# Redesigning a nanobody against a DUF2642 protein

The target is a DUF2642 domain-containing protein from a Syntrophomonadaceae bacterium.

Target sequence: MDGRRLFTLLLLLILIRSKSQPLPNPDLPPAPMKFGDHLLTLINHQVTVHTTSSSSFQGILTAVNPDFLTLSQRVNPPQAAFIPLHMIAAVTVSVPQLFSPE

Starting nanobody, numbered sequentially along the chain: EVQLVESGGGLVQPGGSLRLSCAASGFNISFYSIAWFRQAPGKEREGVSGINTFRGTTYYADSVKGRFTISSDNAKNTVYLQMNSLRPEDTAVYYCAREEIVIYADGSVREMEYWGKGTLVTVSS

The predicted pose of the binder on its target:
Amino acid sequence: MDGRRLFTLLLLLILIRSKSQPLPNPDLPPAPMKFGDHLLTLINHQVTVHTTSSSSFQGILTAVNPDFLTLSQRVNPPQAAFIPLHMIAAVTVSVPQLFSPE
Amino acid sequence: EVQLVESGGGLVQPGGSLRLSCAASGFNISFYSIAWFRQAPGKEREGVSGINTFRGTTYYADSVKGRFTISSDNAKNTVYLQMNSLRPEDTAVYYCAREEIVIYADGSVREMEYWGKGTLVTVSS
């Protein structure tokens, strides 16, 4: 496995967290990274959305807002799926091929 | 349950050819990237080739570029590695794998890996 691309993907996810940012309010502990903030880093990536009811939806993540996300599904005919964030248990993204970067 | 099963390995003379198969079950390969890795005795596992079956994009390690071809048959849920002009240094156990990052609703992140058991390729005169 080409560790450069995997390291870059993992580093991007970590750096988007608030770990490297100063605390906006020093009287409060650092907040955990919110789920929606992670999803914003995945715009235009191929993802699988796993719901709390054990259903899954696959497609390109095209939009994220506080209430829902949008997937573009390449089915026949093409479809968009709108999934409320409160119904989501997890989102999976396939790691891009990380060897022989061209 | 996600499963990957490699097949097609064997003994071949230098210059010969083999086609490896990676049969997937428990998921649809048309929405994932699948890659081939190999591990020779006493060496670390290394990437060989990969395919994003949704976009059709392919990748090759420099050591196999021009000799190996990765492809998929989405209807059979199977990824192939055509290996031509084989050399003794291609001798290894070949694995197919699906790697992913999982982001949970609580904000936690995990790396998940799904590997087959491998198929042995021996290139020897």

All structures and outcomes here are computed predictions, not experimental measurements.

## 1. Binder positions 31, 99 and 100

The first variant has tryptophan in place of Phe31 in CDR1 and, in CDR3, histidine in place of Glu99 and aspartate in place of Glu100. Phe31 lies against target Gln58 and hydrogen-bonds through its backbone to Gln46, while the glutamates meet target Val95 and Thr92, respectively.

The predicted effect on binding is favorable, and this variant becomes the incumbent, the design on which further replacements are made. In a shifted pose, Trp31 spreads over target Gln46, Gln58 and Gly59, His99 reaches target Phe7, and Asp100 stays on target Thr92. The broader indole may bury more surface, though the replacements cannot be credited separately.

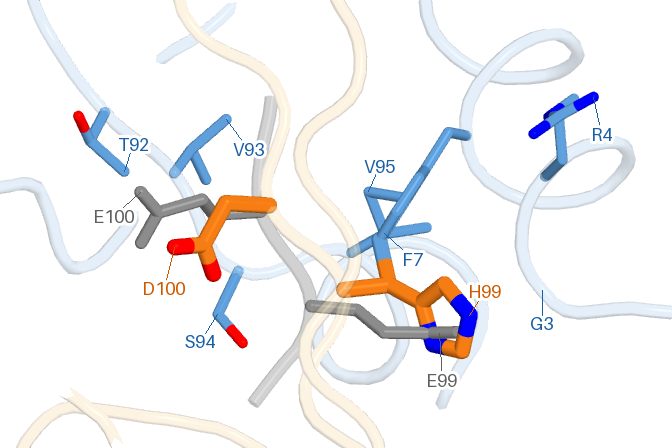
Histidine in place of Glu99 and aspartate in place of Glu100, with old side chains gray, new ones orange, and target residues, including Phe7, Thr92 and Val95, blue. The close-ups each come from a single predicted structure, whose polar contacts are dashed; the text follows the consensus of the predictions, so the two can differ.

## 2. Binder positions 98 and 102

CDR3 takes histidine in place of Arg98 and alanine in place of Val102. The arginine only grazes target Ser94, and the valine brushes target Ala90, Val91 and Thr92.

The computed effect is strongly unfavorable for binding, so the incumbent stays. Both new residues remain marginal contacts, but the pose moves and binder Ile101 and Glu111 leave target Phe7. One or both original residues may support the loop's shape.

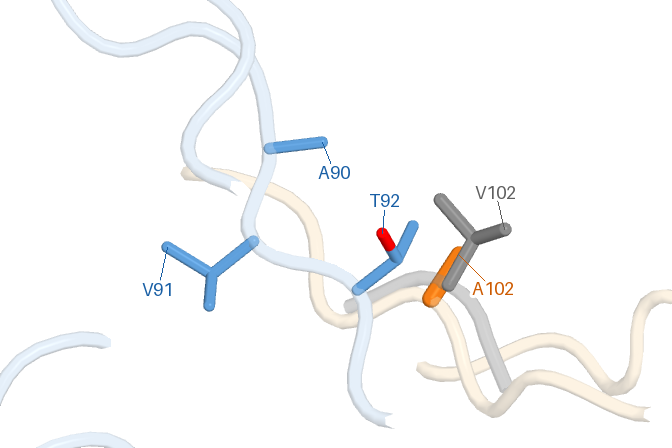
Alanine in place of Val102, beside target Ala90, Val91 and Thr92.

## 3. Binder positions 103, 104 and 107

Further along CDR3 come valine in place of Ile103, valine in place of Tyr104 and asparagine in place of Gly107. Ile103 rests on target Phe35 and His38, Tyr104 covers target Ala90, and the Gly107 backbone hydrogen-bonds to target His38.

Carrying these replacements, the binder is predicted to bind worse than the incumbent. The pose shifts: Val103 keeps the isoleucine's partners, Val104 hardly reaches the target, and Asn107 bonds to the backbone of target Met33 and Phe35. Those new bonds may not repay the loss of an aromatic ring or of glycine's conformational freedom.

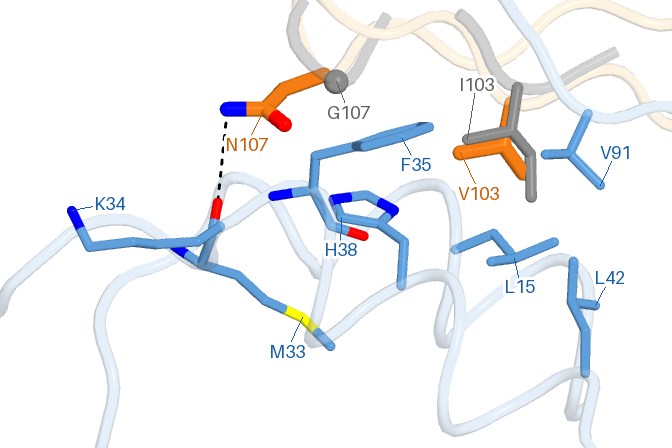
Valine in place of Ile103 and asparagine in place of Gly107, near target Met33, Phe35 and His38.

## 4. Binder positions 33 and 109

This variant puts threonine in place of Ser33 in CDR1 and proline in place of Val109 in CDR3. The serine contacts target Ser94 and Pro96, and the valine touches target Leu11.

For this variant, the modelled interface is weaker, and neither replacement is kept. Thr33 reproduces the serine's contacts, whereas Pro109 finds no stable partner. Proline may constrain the loop awkwardly, although a cost from threonine cannot be excluded.

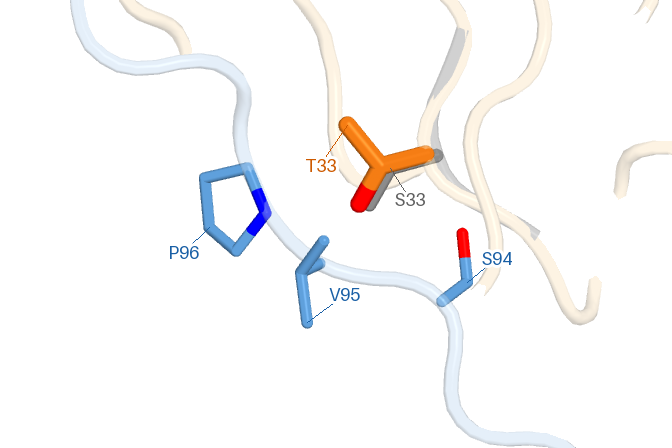
Threonine in place of Ser33 near target Ser94 and Pro96, with the old binder overlaid on the new pose.

## 5. Binder positions 31 and 107

Next are isoleucine in place of Trp31 and tyrosine in place of Gly107. The tryptophan covers target Gln46, Gln58 and Gly59, and the glycine backbone bonds to target His38.

The predicted effect on binding is severely detrimental, and the incumbent stands. The binder cannot be placed reliably, so there are no new contacts to interpret. Losing the flat indole and crowding a glycine site are both plausible causes.

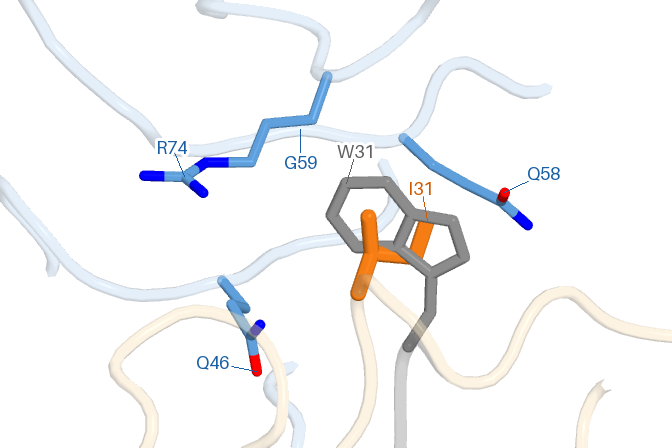
Isoleucine in place of Trp31, with target Gln46, Gln58 and Gly59.

## 6. Binder position 109

Here the only replacement is isoleucine in place of Val109, whose side chain touches target Leu11.

The result is neutral for predicted binding, so valine stays. As the pose shifts, Ile109 settles against target His38, while binder Ile101 and Glu111 lose target Phe7. This looks like an even exchange of packing.

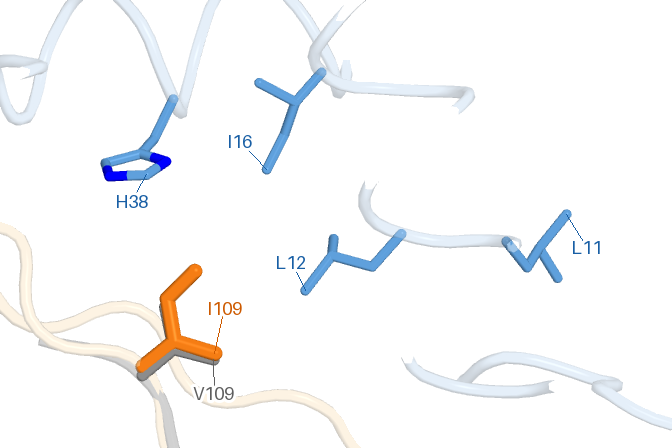
Isoleucine in place of Val109, with target Leu11 and His38.

## 7. Binder positions 33 and 109

The variant has asparagine in place of Ser33 and leucine in place of Val109. In the incumbent, Ser33 bonds through its backbone to target Ser94 and lies against Pro96, while Val109 meets target Leu11.

With this pair, the binder is expected to bind better, and it becomes the incumbent. In an adjusted pose, the Asn33 amide hydrogen-bonds to both backbone and side chain of target Ser94, and the residue packs against Val95 and Pro96. Leu109 meets target His38, and binder Ile103 reaches target Leu42. An amide that both donates and accepts seems well suited to this strand end, but the leucine may contribute too.

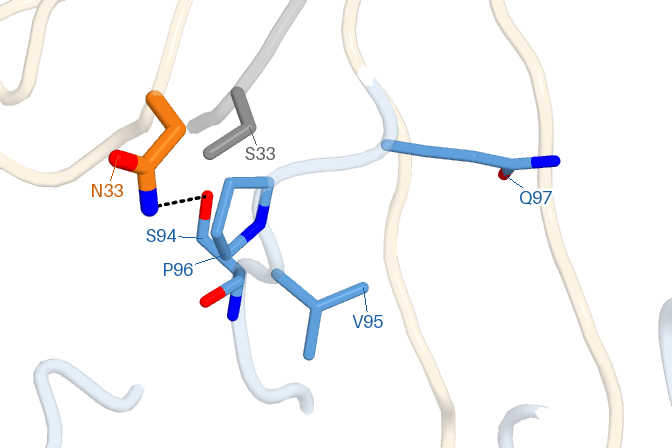
Asparagine in place of Ser33, beside target Ser94, Val95 and Pro96.

## 8. Binder position 54

CDR2 receives tyrosine in place of Phe54, whose ring lies across target Gln46, Ile60 and Arg74.

For the tyrosine variant, modelled binding is essentially unchanged, and phenylalanine is retained. The ring keeps the same partners, and the added hydroxyl apparently finds nothing useful to do.

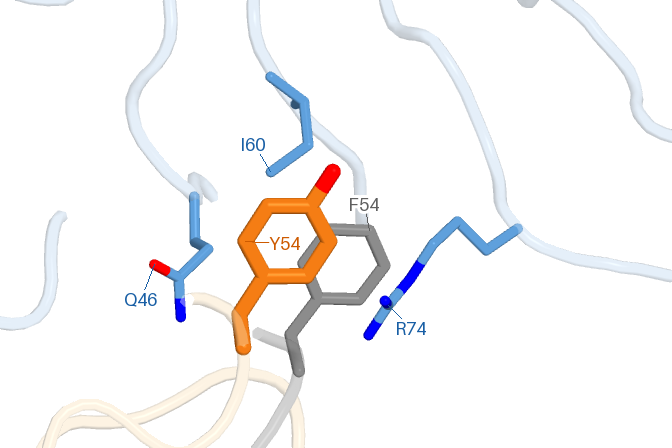
Tyrosine in place of Phe54, with target Gln46, Ile60 and Arg74.

## 9. Binder position 100

Alanine in place of Asp100 removes a carboxylate from the CDR3 residue that sits against target Thr92.

The effect on computed binding is highly detrimental, so aspartate stays. Ala100 only skims target Thr92 through Ser94, and CDR1 contacts rearrange, with binder Asn33 losing target Val95. This lone replacement shows that the aspartate matters, perhaps by positioning its neighbors His99 and Ile101, which pair with the target backbone.

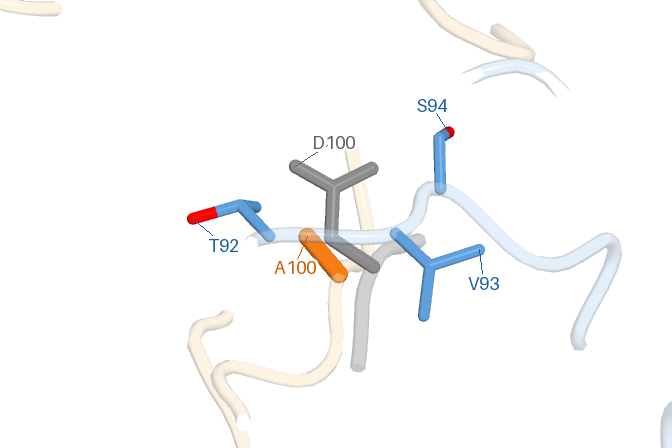
Alanine in place of Asp100, opposite target Thr92, Val93 and Ser94.

## 10. Binder positions 35 and 54

This variant combines valine in place of Ala35 in CDR1 with valine in place of Phe54. The alanine has no persistent target contact, while the phenylalanine spans target Gln46, Ile60 and Arg74.

Carrying both valines, the binder is predicted to bind worse than the incumbent. Val35 gains target Phe99, but Val54 keeps only target Gln46, to which binder Asn52 loses its hydrogen bond. A branched side chain may disturb CDR2, or the extra bulk at 35 may fit poorly.

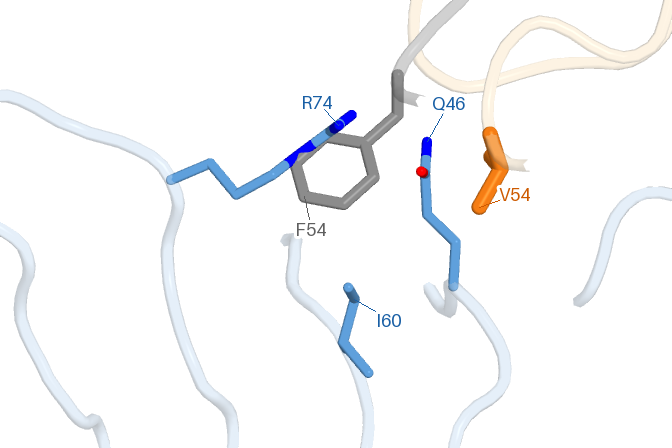
Valine in place of Phe54, with target Gln46, Ile60 and Arg74.

## 11. Binder position 54

Glycine in place of Phe54 removes the side chain that contacts target Gln46, Ile60 and Arg74.

For the glycine variant, the predicted interface is stronger, making it the new incumbent. Gly54 itself makes little contact, but neighboring Arg55 now packs against and hydrogen-bonds to target Gln46. Glycine probably supplies the room or backbone flexibility for this, so a residue with many contacts is not necessarily the best occupant of its site.

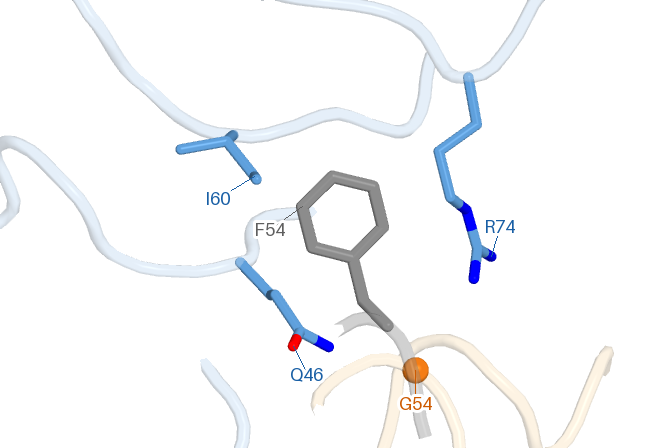
Glycine in place of Phe54, with target Gln46, Ile60 and Arg74.

## 12. Binder position 59

Also in CDR2 comes valine in place of Tyr59, which leans on target Pro96 and Phe99.

The effect on predicted binding is neutral, and the incumbent keeps tyrosine. Val59 makes no lasting contact with the target, while the backbone of binder Ser30 gains a bond to target Gln46. Either the aromatic packing is worth little or that gain offsets it.

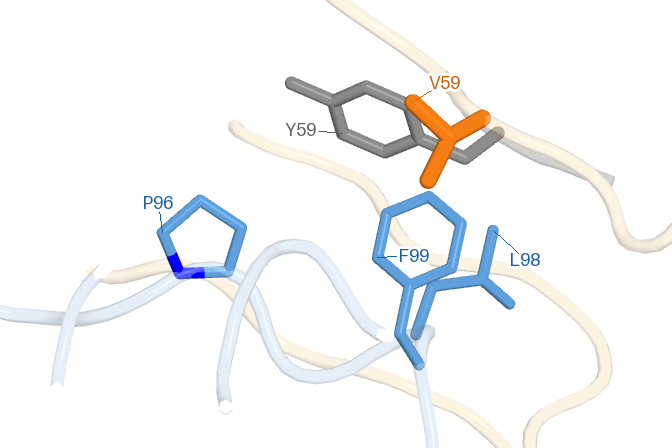
Valine in place of Tyr59, near target Pro96, Leu98 and Phe99.

## 13. Binder positions 102 and 104

CDR3 now has phenylalanine in place of Val102 and glutamine in place of Tyr104. The valine lightly touches target Ala90 through Thr92, and the tyrosine rests on Ala90.

The pair is computed to be unfavorable for binding and is dropped. Phe102 takes over the packing on target Ala90, while Gln104 makes only glancing contact. A ring at 102 may be a poor substitute for one at 104.

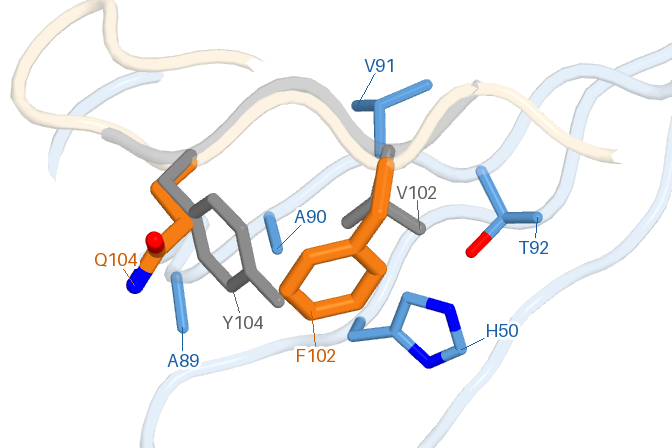
Phenylalanine in place of Val102 and glutamine in place of Tyr104, near target Ala89 through Thr92.

## 14. Binder positions 101 and 104

The replacements are phenylalanine in place of Ile101 and phenylalanine in place of Tyr104. Ile101 pairs with the backbone of target Val93 and nestles among target Leu9, Leu12 and Val95; Tyr104 covers target Ala90.

With both phenylalanines, the binder is expected to bind less well than the incumbent. Each keeps its predecessor's partners, so the contacts do not explain the decline. The ring at 101 may fit less comfortably, or the hydroxyl at 104 may matter.

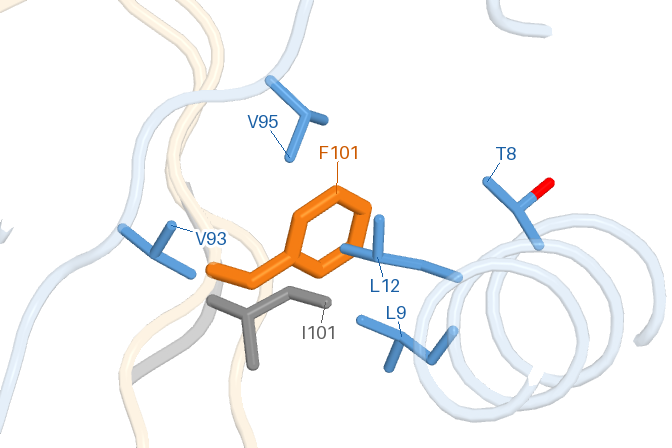
Phenylalanine in place of Ile101, among target Leu9, Leu12, Val93 and Val95.

## 15. Binder positions 54 and 100

This variant has leucine in place of Gly54 and serine in place of Asp100. The glycine scarcely meets target Gln46 and Arg74, and the aspartate contacts target Thr92.

For this pair, modelled binding is weaker, and the incumbent holds. Leu54 packs against target Gln46 and Ile60, but binder Trp31 and Arg55 lose their hydrogen bonds to that glutamine. Ser100, like alanine earlier, only skims the target strand. Either replacement could be responsible.

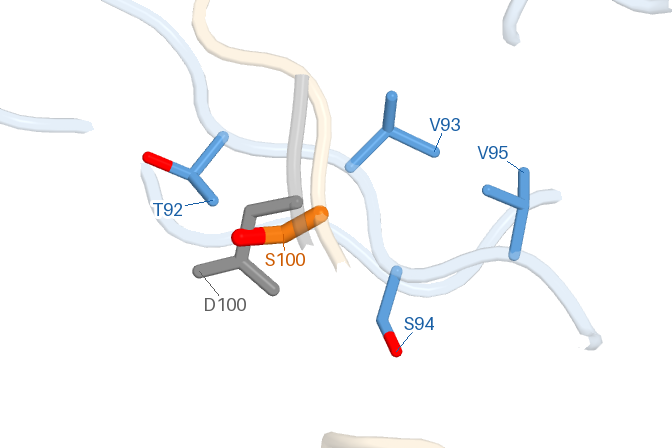
Serine in place of Asp100, opposite target Thr92 through Val95.

## 16. Binder positions 31, 33 and 55

Here we have phenylalanine in place of Trp31, glutamate in place of Asn33 and leucine in place of Arg55. On the target, the tryptophan covers Gln46, Gln58, Gly59 and Arg74, the asparagine engages Ser94 through Pro96, and the arginine bonds to Gln46 and the Asn44 backbone.

Their combined effect on predicted binding is detrimental, and none is kept. The pose shifts, Phe31 packs only against target Gln58, Glu33 retains just its backbone bond to target Ser94, and Leu55 touches target Gln46 without hydrogen bonding. The cost may well be shared, since every site gives something up.

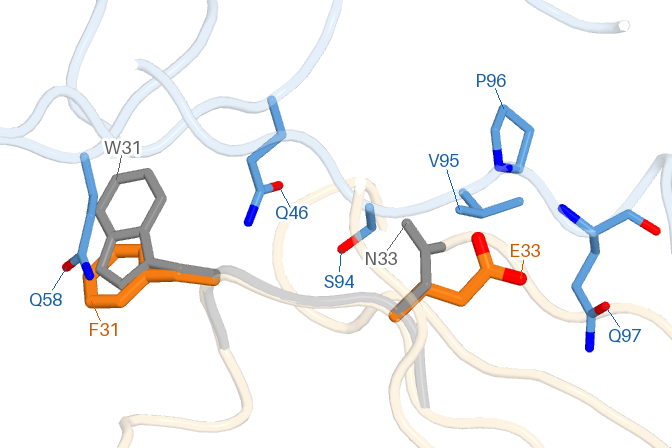
Phenylalanine in place of Trp31 and glutamate in place of Asn33 near target Gln58 and Ser94, with the old binder overlaid on the new pose.

## 17. Binder positions 52 and 113

CDR2 takes aspartate in place of Asn52, and CDR3 serine in place of Glu113. The asparagine hydrogen-bonds to target Gln46, and the glutamate forms a salt bridge with target Arg5.

The prediction is unfavorable for binding, leaving the incumbent unchanged. Asp52 hardly engages target Gln46, binder Arg55 also lets go of it, and Ser113 has no steady partner. The disrupted polar network, the missing salt bridge or both could account for this.

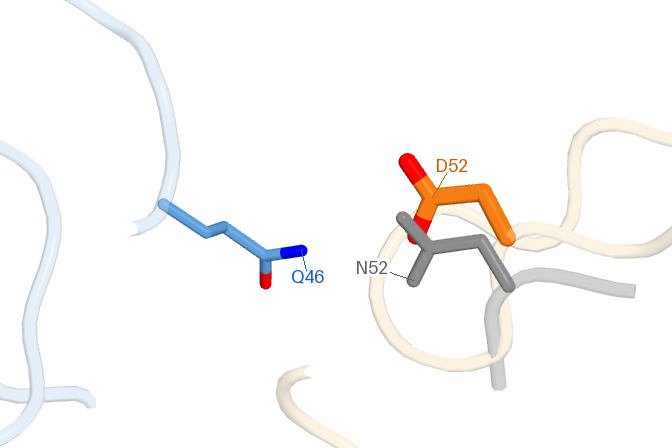
Aspartate in place of Asn52, beside target Gln46.

## 18. Binder positions 30 and 59

The variant carries asparagine in place of Ser30 in CDR1 and arginine in place of Tyr59. The serine hydrogen-bonds to target Arg74, and the tyrosine lies on target Pro96 and Phe99.

Carrying these replacements, the binder is predicted to bind better and becomes the incumbent. Arg59 preserves the tyrosine's packing and adds a hydrogen bond to the backbone of target Gln97. The Asn30 backbone bonds to target Gln46, while binder Trp31 and Arg55 lose their bonds to it. Arginine's aliphatic stem and polar tip plausibly suit this target loop, though its contribution is not isolated.

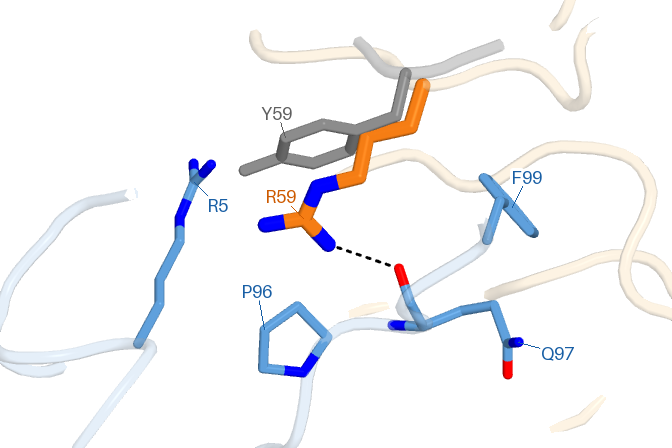
Arginine in place of Tyr59, with target Pro96, Gln97 and Phe99.

## What this target wants from a binder

Variant 18 is the best design overall, with predicted binding far better than the starting nanobody's. It carries Asn30, Trp31, Asn33, Gly54, Arg59, His99, Asp100 and Leu109.

Final sequence: EVQLVESGGGLVQPGGSLRLSCAASGFNINWYNIAWFRQAPGKEREGVSGINTGRGTTRYADSVKGRFTISSDNAKNTVYLQMNSLRPEDTAVYYCARHDIVIYADGSLREMEYWGKGTLVTVSS

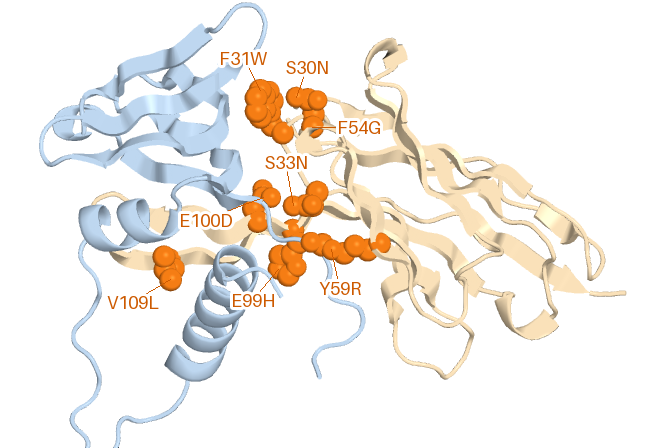
The final complex, with the target pale blue, the binder pale orange and side chains that differ from the start as orange spheres.

The predictions favor a CDR3 that runs alongside the target strand, with binder residues 99, 101, 103 and 105 pairing backbone to backbone with target Val95, Val93, Val91 and Ala89. Aspartate at 100 is the clearest side-chain preference. Aliphatic residues at 103 and 109 cover the target helix around His38, and tyrosine at 104 covers target Ala90.

In the other loops, the favored binder has a broad aromatic at 31 over target Gln58 and Gly59, and neutral amides at 33 and 52 for target Ser94 and Gln46. Glycine is preferred at 54, and arginines at 55 and 59 reach the target backbone.

The predictions argue against trimming Asp100. Less certainly, because these replacements come in combinations, they also disfavor shrinking Trp31, replacing Arg98, Ile101, Val102, Tyr104 or Gly107, and introducing acids at 33 or 52, branched aliphatics at 54 or proline at 109.